User: The target is DUF4258 domain-containing protein: MRFNYGPHALENLVERRLDRAWIERTVIDPDSTELDPNHPQRVRAYRVVPERDGRVLRVVYVPENGGCRIVTAFLDRGRRSRT

The starting nanobody is: EVQLVESGGGLVQPGGSLRLSCAASGFTFSDYLYIHWVRRAPGKGEELVARINLFFGKTYYADSVKGRFTISADISKNTAYLQMNSLRVEDTAVYYCARNSGGVFSRNSISGFDHWGQGTLVTVSS

Predicted complex (target, then binder):
């Protein structure tokens, strides 16, 4: 499985102190997903990050042969349940 | 036409094993999809038994079957399997395979299934 990080996603990693492992597990094993109505090739994946106070990580990616391309990632305090 | 056809059910004694198959046609397993095994015991509702994400290979199991059942898929044969070991009388049910798109998913729901098989009966009895 190959994860290809775009430039915006790399900026998100640094600015928001996100671990690649959290992003990758959110893509592989999400709590939920939804389609992006403006970009039908993109999937929005969501998963709770226990390491960050139970905040929900949102990852936007595009499935590709042999893996996926990560477009954006950020912690979404307003998404779903918080603990 | 999308079809899912289950097979491999039958009568088995407690402690026995069965392997169920789910043969798919009208689509390929290489797509971004989930395959599920769901069972319906007589007079009871539907229970999600196992799930596999075909694109990433991640599996899930109901607590009632964890450690006894194994879901798998053979992409080249377009077929999913459920290996059932250490069977118990309470595993008696009609077993269905079903699919849904990976683009609309929720971990704890069987909502969004777009195709189901007709089921195969498993009876566990002395």
């Amino acid at each position: 499985m190959r994860f290809n990080y775009g430039p915006h996603a790399l900026e998100n990693l640094v600015e928001r102190r996100l671990d690649r492992a959290w992003i990758e597990r959110t893509v592989i094993d999400p709590d939920s997903t939804e389609l992006d109505p403006n970009h039908p090739q993109r999937v929005r994946a969501y998963r709770v990050v226990p390491e960050r106070d139970g905040r929900v990580l949102r990852v936007v990616y595009v499935p590709e042969n042999g893996g996926c391309r990560i477009v954006t990632a950020f912690l979404d305090r307003g998404r779903r349940s918080r603990t | 036409e999308v079809q899912l056809v289950e097979s491999g059910g039958g009568l088995v004694q407690p402690g026995g094993s069965l392997r169920l198959s789910c043969a798919a046609s009208g689509f390929t397993f290489s797509d971004y999809l989930y395959i599920h095994w769901v069972r319906r015991a007589p007079g009871k509702g539907e229970e999600l038994v196992a799930r596999i994400n075909l694109f990433f290979g991640k599996t899930y199991y109901a607590d009632s079957v964890k450690g006894r059942f194994t879901i798998s898929a053979d992409i080249s044969k377009n077929t999913a399997y459920l290996q059932m070991n250490s069977l118990r009388v309470e595993d008696t049910a009609v077993y269905y395979c079903a699919r849904n798109s990976g683009g609309v998913f929720s971990r704890n729901s069987i909502s969004g299934f777009d195709h189901w098989g007709q089921g195969t009966l498993v009876t566990v009895s002395s």

Reply: All structures and binding outcomes here are computed predictions, not experimental measurements.

User: Numbering sequentially along each chain, what does Y34T in the binder's CDR1 do?

Reply: It scores below the starting design, which stays the parent. Y34 only grazes target P30, yet with threonine the binder has no reliable predicted placement. So light a contact hardly explains the loss; the tyrosine may instead support the binder's own loops.

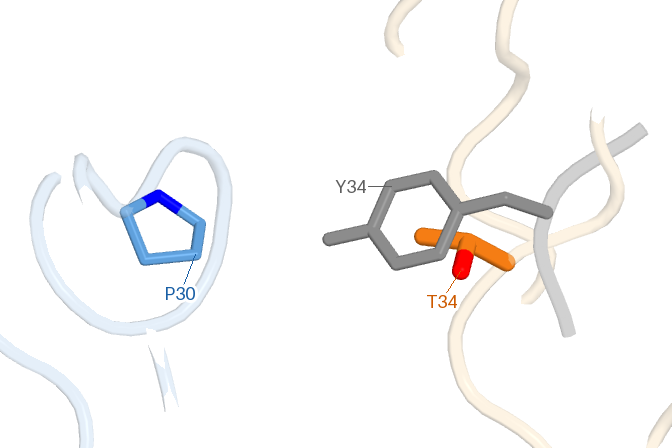
Y34T beside target P30, with the old side chain gray, the new one orange and target residues blue. Here and below, any dashes link polar atoms that lie close in one sampled model; the text counts only contacts that most of the models share.

User: What about G103H in CDR3?

Reply: This design scores about level with the parent and is not kept. Glycine and histidine both hydrogen-bond to target T33 through their backbone, and the added ring gains no steady contact.

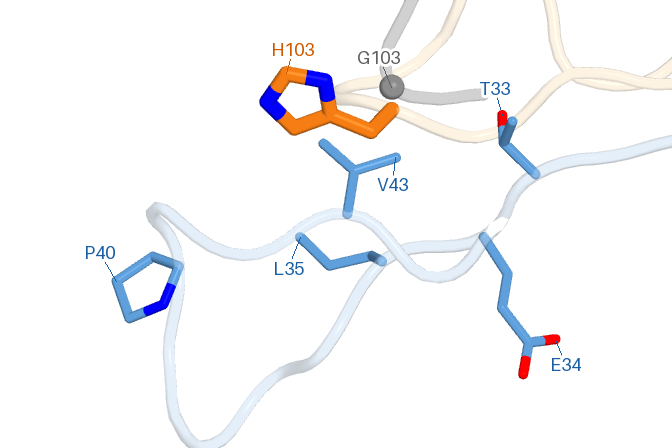
G103H with target T33, E34, L35, P40 and V43.

User: How does R107V fare?

Reply: It scores below the parent. R107 in CDR3 forms salt bridges with target D29 and D31 and hydrogen-bonds to the backbone from D29 to D31. With valine, the binding arrangement becomes uncertain. A long, positive side chain seems to suit this acidic patch, even with target R47 nearby.

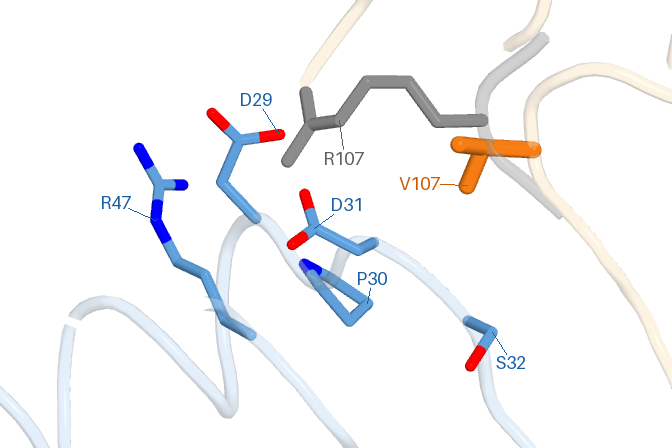
R107V with target D29, P30, D31, S32 and R47.

User: And G102P?

Reply: G102P scores above the parent and is carried forward. The glycine has no steady target contact, and proline only brushes target L35. Since proline restricts the backbone, it may help by holding CDR3 in a shape suited to binding.

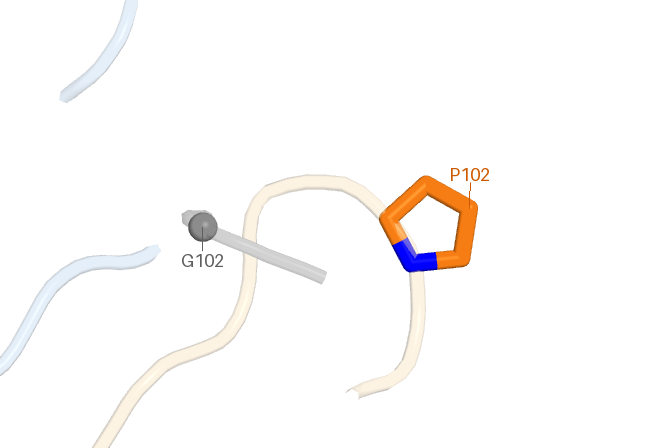
G102P, with the old binder laid onto the new pose and no target residue close enough to draw.

User: What happens with S101D next door?

Reply: The design scores below its new parent. Neither serine nor aspartate makes a lasting contact with the target here, so the contacts leave the drop unexplained.

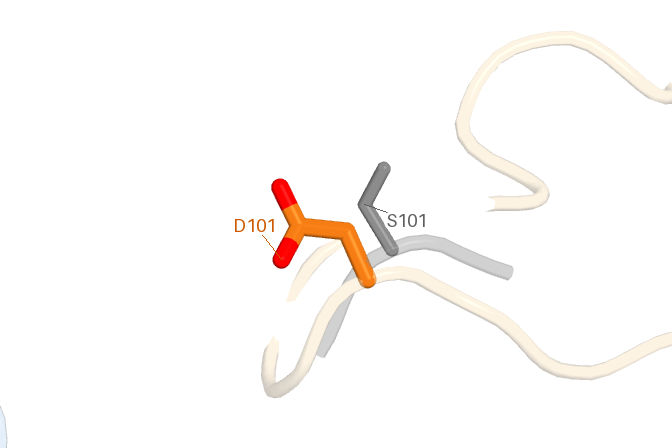
S101D, with no target residue near enough to show.

User: How do K58T and F105L do together?

Reply: They score far below the parent. K58 in CDR2 rests against target D29, while F105 in CDR3 lies along target P30 to T33 and makes backbone hydrogen bonds with T33. After the replacements, no dependable complex is predicted. Losing either lysine's reach toward an acidic residue or the broad aromatic face could matter, but the pair does not separate them.

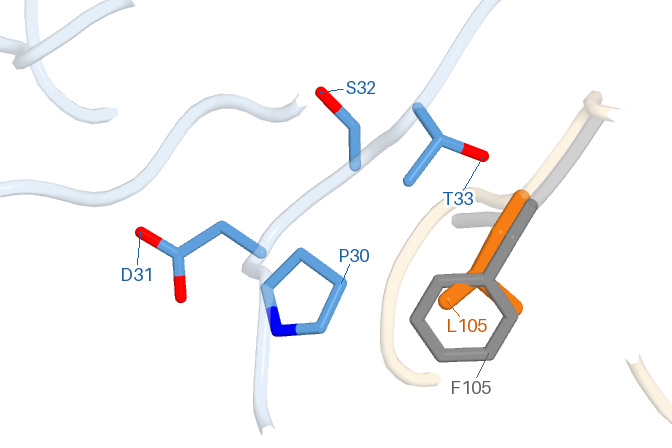
F105L with target P30, D31, S32 and T33.

User: What does S106D do?

Reply: It scores above the parent and is kept alongside G102P. Both serine and aspartate only skim target D31 and S32. Elsewhere, binder Y60 regains the hydrogen bond and packing with target D29 that it has in the starting design. The benefit may be indirect, as the local contacts do not explain it.

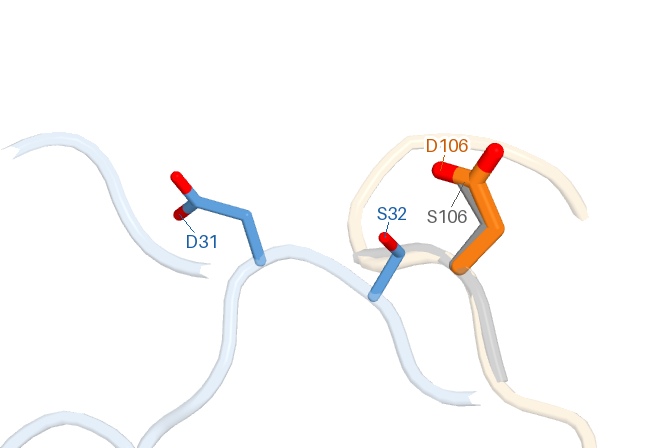
S106D beside target D31 and S32.

User: What about F55N with G103F?

Reply: That pair scores far below the parent. F55 in CDR2 packs against target M1, P63 and G67, whereas asparagine just reaches P63. F103 leans on target L35 but lacks glycine's backbone bond to T33. Binder N53 gains a hydrogen bond to the backbone of target I28, while binder Y60 and F105 lose contact with target D29 and D31, respectively. Less nonpolar surface at 55, more bulk at 103, or both could be responsible.

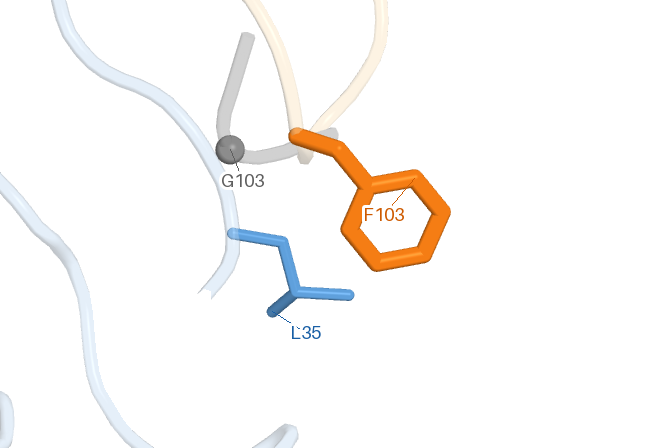
G103F beside target L35.

User: And G103Y alone?

Reply: G103Y scores far below the parent. Tyrosine also trades the backbone bond to target T33 for packing on L35, and binder Y32 and K58 lose their packing on target P63 and I28, respectively. Histidine keeps that bond in an earlier parent, so the likely problem is a ring that displaces the backbone, rather than any side chain at all.

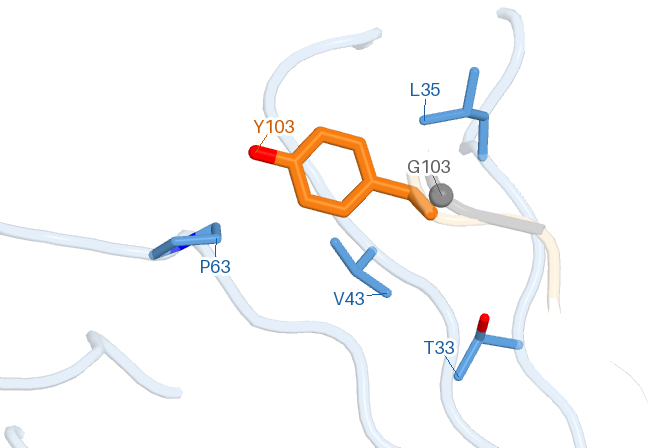
G103Y with target T33, L35, V43 and P63.

User: How does P102I with F105Q turn out?

Reply: It scores far below the parent. The binder's light P102 contact with target L35 and its F105 packing along target P30 to T33 give way to an uncertain placement. Isoleucine may loosen the loop, and polar glutamine may cover that stretch poorly, but neither effect is isolated.

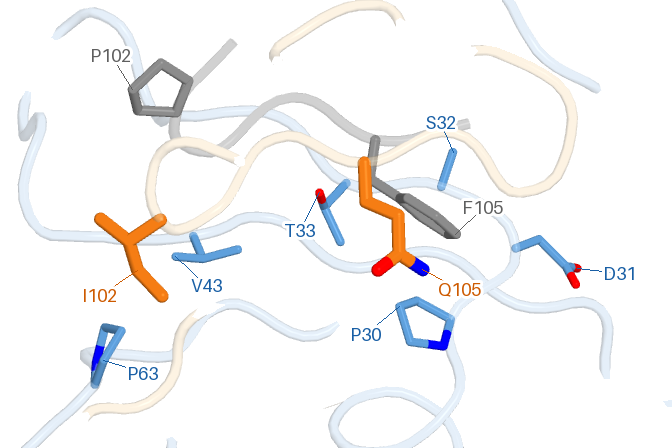
F105Q and P102I with target P30 to T33, V43 and P63.

User: What about S111D?

Reply: This one scores below the parent. Position 111 in CDR3 has no persistent target contact before or after, so the interface offers no clear reason.

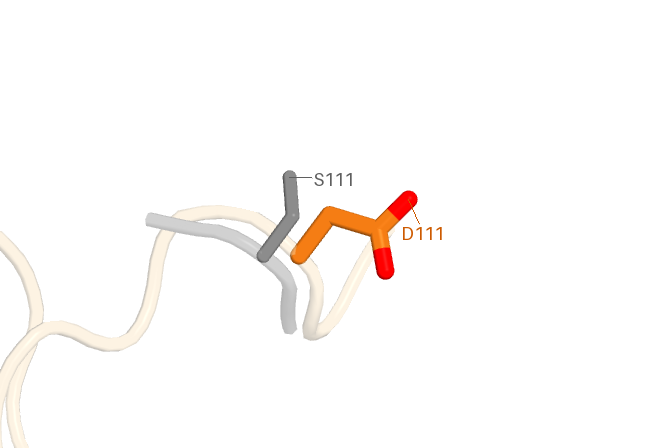
S111D, with no target residue within drawing range.

User: What does F105N do by itself?

Reply: On its own, it scores far below the parent. Phenylalanine covers target P30 to T33, and with the small, polar asparagine the binder cannot be placed with confidence. This single replacement suggests that the ring is an anchor.

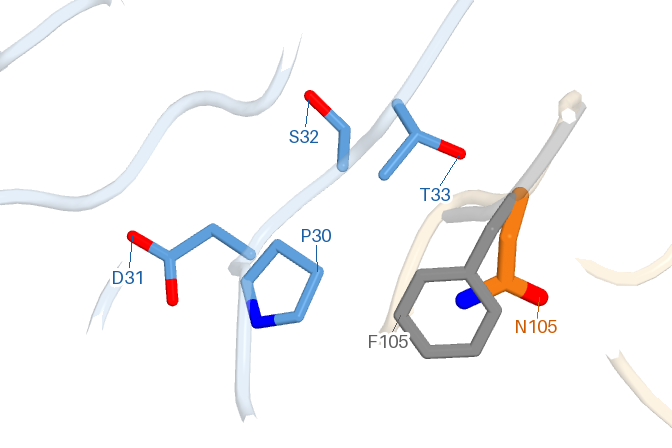
F105N with target P30, D31, S32 and T33.

User: And F105S?

Reply: Serine also scores far below the parent. It keeps the backbone hydrogen bonds to target T33 and adds one from its side chain, but the packing along target P30 to T33 disappears, as does binder Y32's contact with target P63. Hydrogen bonding apparently cannot make up for the surface the ring covers.

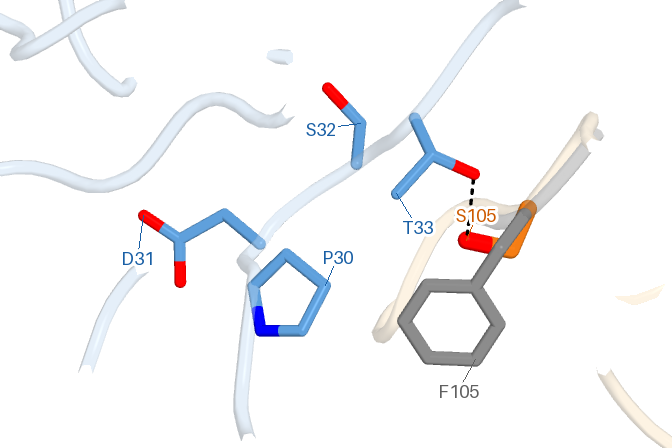
F105S beside target P30 to T33.

User: How do F55M and I110M fare together?

Reply: They score above the parent, and both are carried forward. Binder position 55 shifts from target M1, P63 and G67 to Y61 and P63, while 110 has no steady target contact either way. Binder F56 and F105 give up contacts with target Y61 and S32, respectively. Flexible, nonpolar methionine may fit well at 55, though neither replacement can take the credit alone.

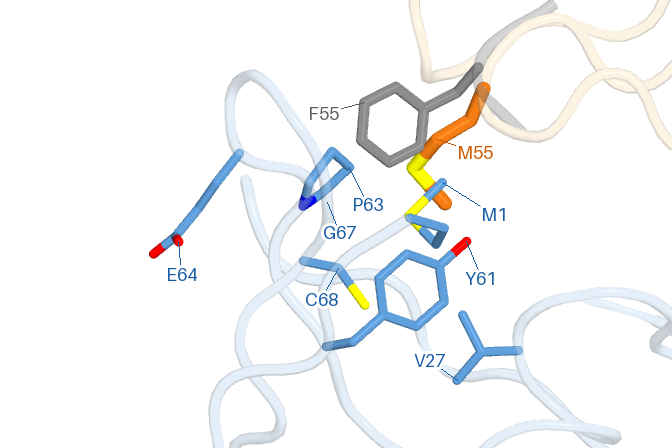
F55M with target residues including M1, V27, Y61, P63 and G67.

User: What about F56Y with G103D?

Reply: The combination scores far below the new parent. F56 in CDR2 sits on the nonpolar target residues M1, V27 and I28, and binder G103 now bonds through its backbone to target T33 and E34. With both replaced, no reliable arrangement emerges. A hydroxyl may be unwelcome on that patch, or aspartate may be repelled by target E34.

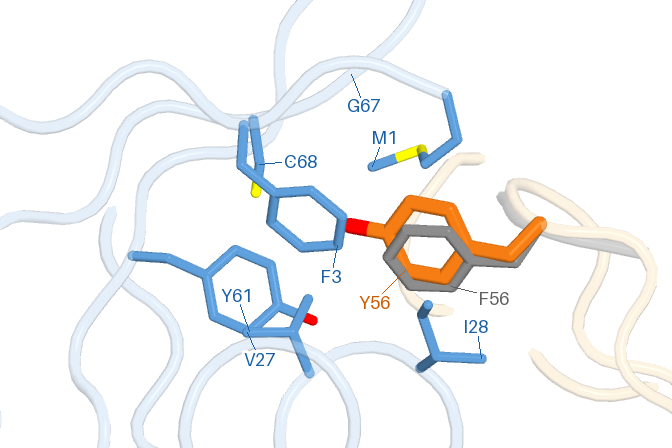
F56Y with target residues including M1, F3, V27, I28 and Y61.

User: And F56Y with F105Y?

Reply: This design scores far below the parent too. Both tyrosines keep the phenylalanines' contacts, and Y105 also reaches target S32. Elsewhere, binder D31, Y32 and M55 lose packing on target P63, Q41 and Y61, respectively. The hydroxyls may be costly to bury or may shift the binder, but which one matters is unresolved.

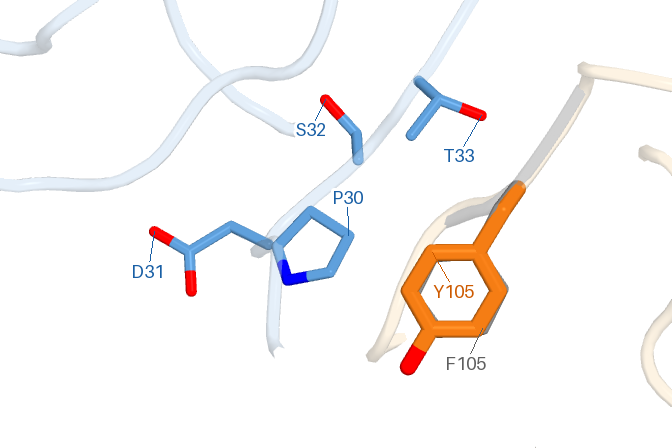
F105Y with target P30, D31, S32 and T33.

User: What happens with Y32H and G103K?

Reply: Together they score below the parent. Y32 in CDR1 packs against target L35, Q41, V43 and P63 and hydrogen-bonds to the Q41 backbone. Histidine keeps only V43 and adds a bond to target Y61. Binder K103 retains the bond to target T33 and touches L35 and V43, but loses the E34 bond. Binder M55 also leaves target Y61. Reduced packing at 32 and altered backbone pairing at 103 are both plausible causes.

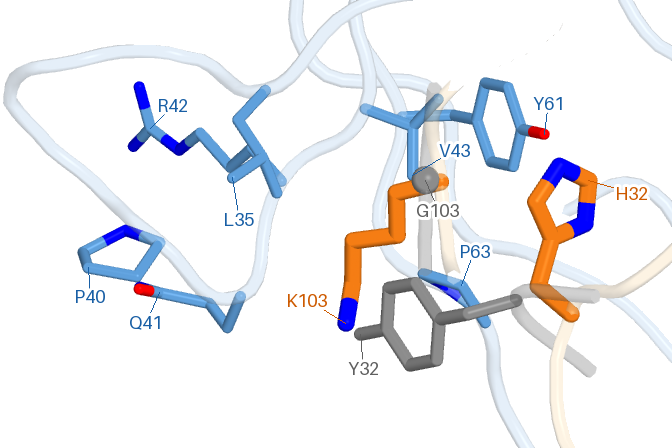
G103K and Y32H with target residues including L35, Q41, V43, Y61 and P63.

User: How does N108Q do?

Reply: It scores about the same as the parent and is not kept. N108 has no regular target contact, and the longer glutamine just grazes target T83. Binder F56 gains packing on target F3, with no evident benefit.

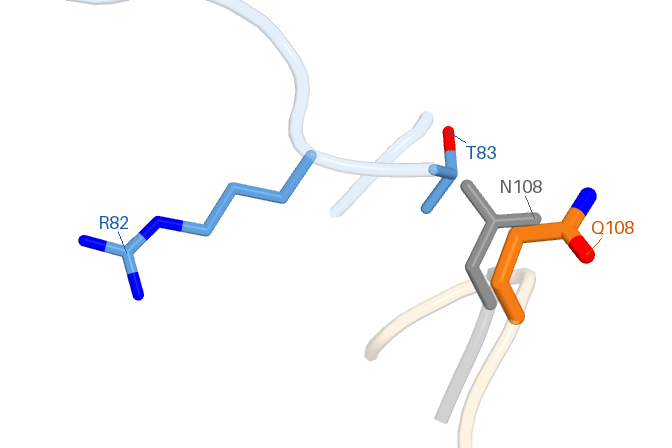
N108Q beside target R82 and T83.

User: Which design is best overall?

Reply: The one carrying G102P, S106D, F55M and I110M scores far above the start and has a confidently predicted interface. Its sequence is: EVQLVESGGGLVQPGGSLRLSCAASGFTFSDYLYIHWVRRAPGKGEELVARINLMFGKTYYADSVKGRFTISADISKNTAYLQMNSLRVEDTAVYYCARNSPGVFDRNSMSGFDHWGQGTLVTVSS

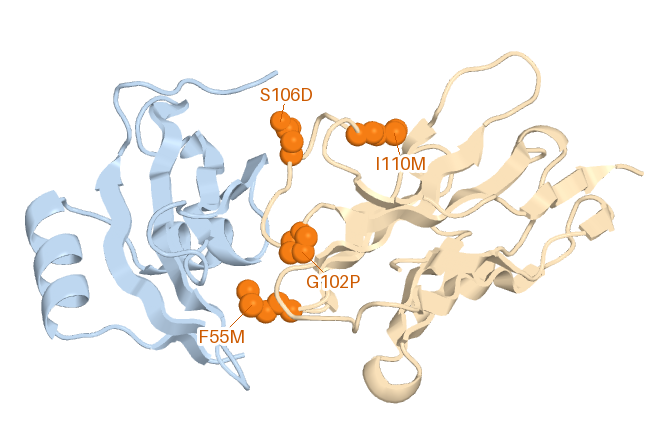
The whole final complex, with the target pale blue, the binder pale orange and side chains that differ from the start as orange spheres.

User: What does this target want from a binder?

Reply: The predictions favor a CDR3 whose backbone pairs with the target strand from D31 to E34, using binder G103, F105 and R107. Phenylalanine at 105 covers that strand, and arginine at 107 meets the acidic target D29 and D31. Proline at 102 and aspartate at 106 each improve predicted binding with little direct contact.

Beside this, the favored binder puts nonpolar F56 on target M1, V27 and I28, M55 on target Y61 and P63, and aromatic Y32 across target L35, Q41, V43 and P63. Evidence for these positions is less direct, since they change only in pairs.

The predictions disfavor small polar residues at 105, valine at 107, tyrosine at 103 and tyrosines at 56 and 105 together. They also disfavor threonine at 34 and aspartate at 101 or 111, so a binder position with little or no target contact is not necessarily free to change.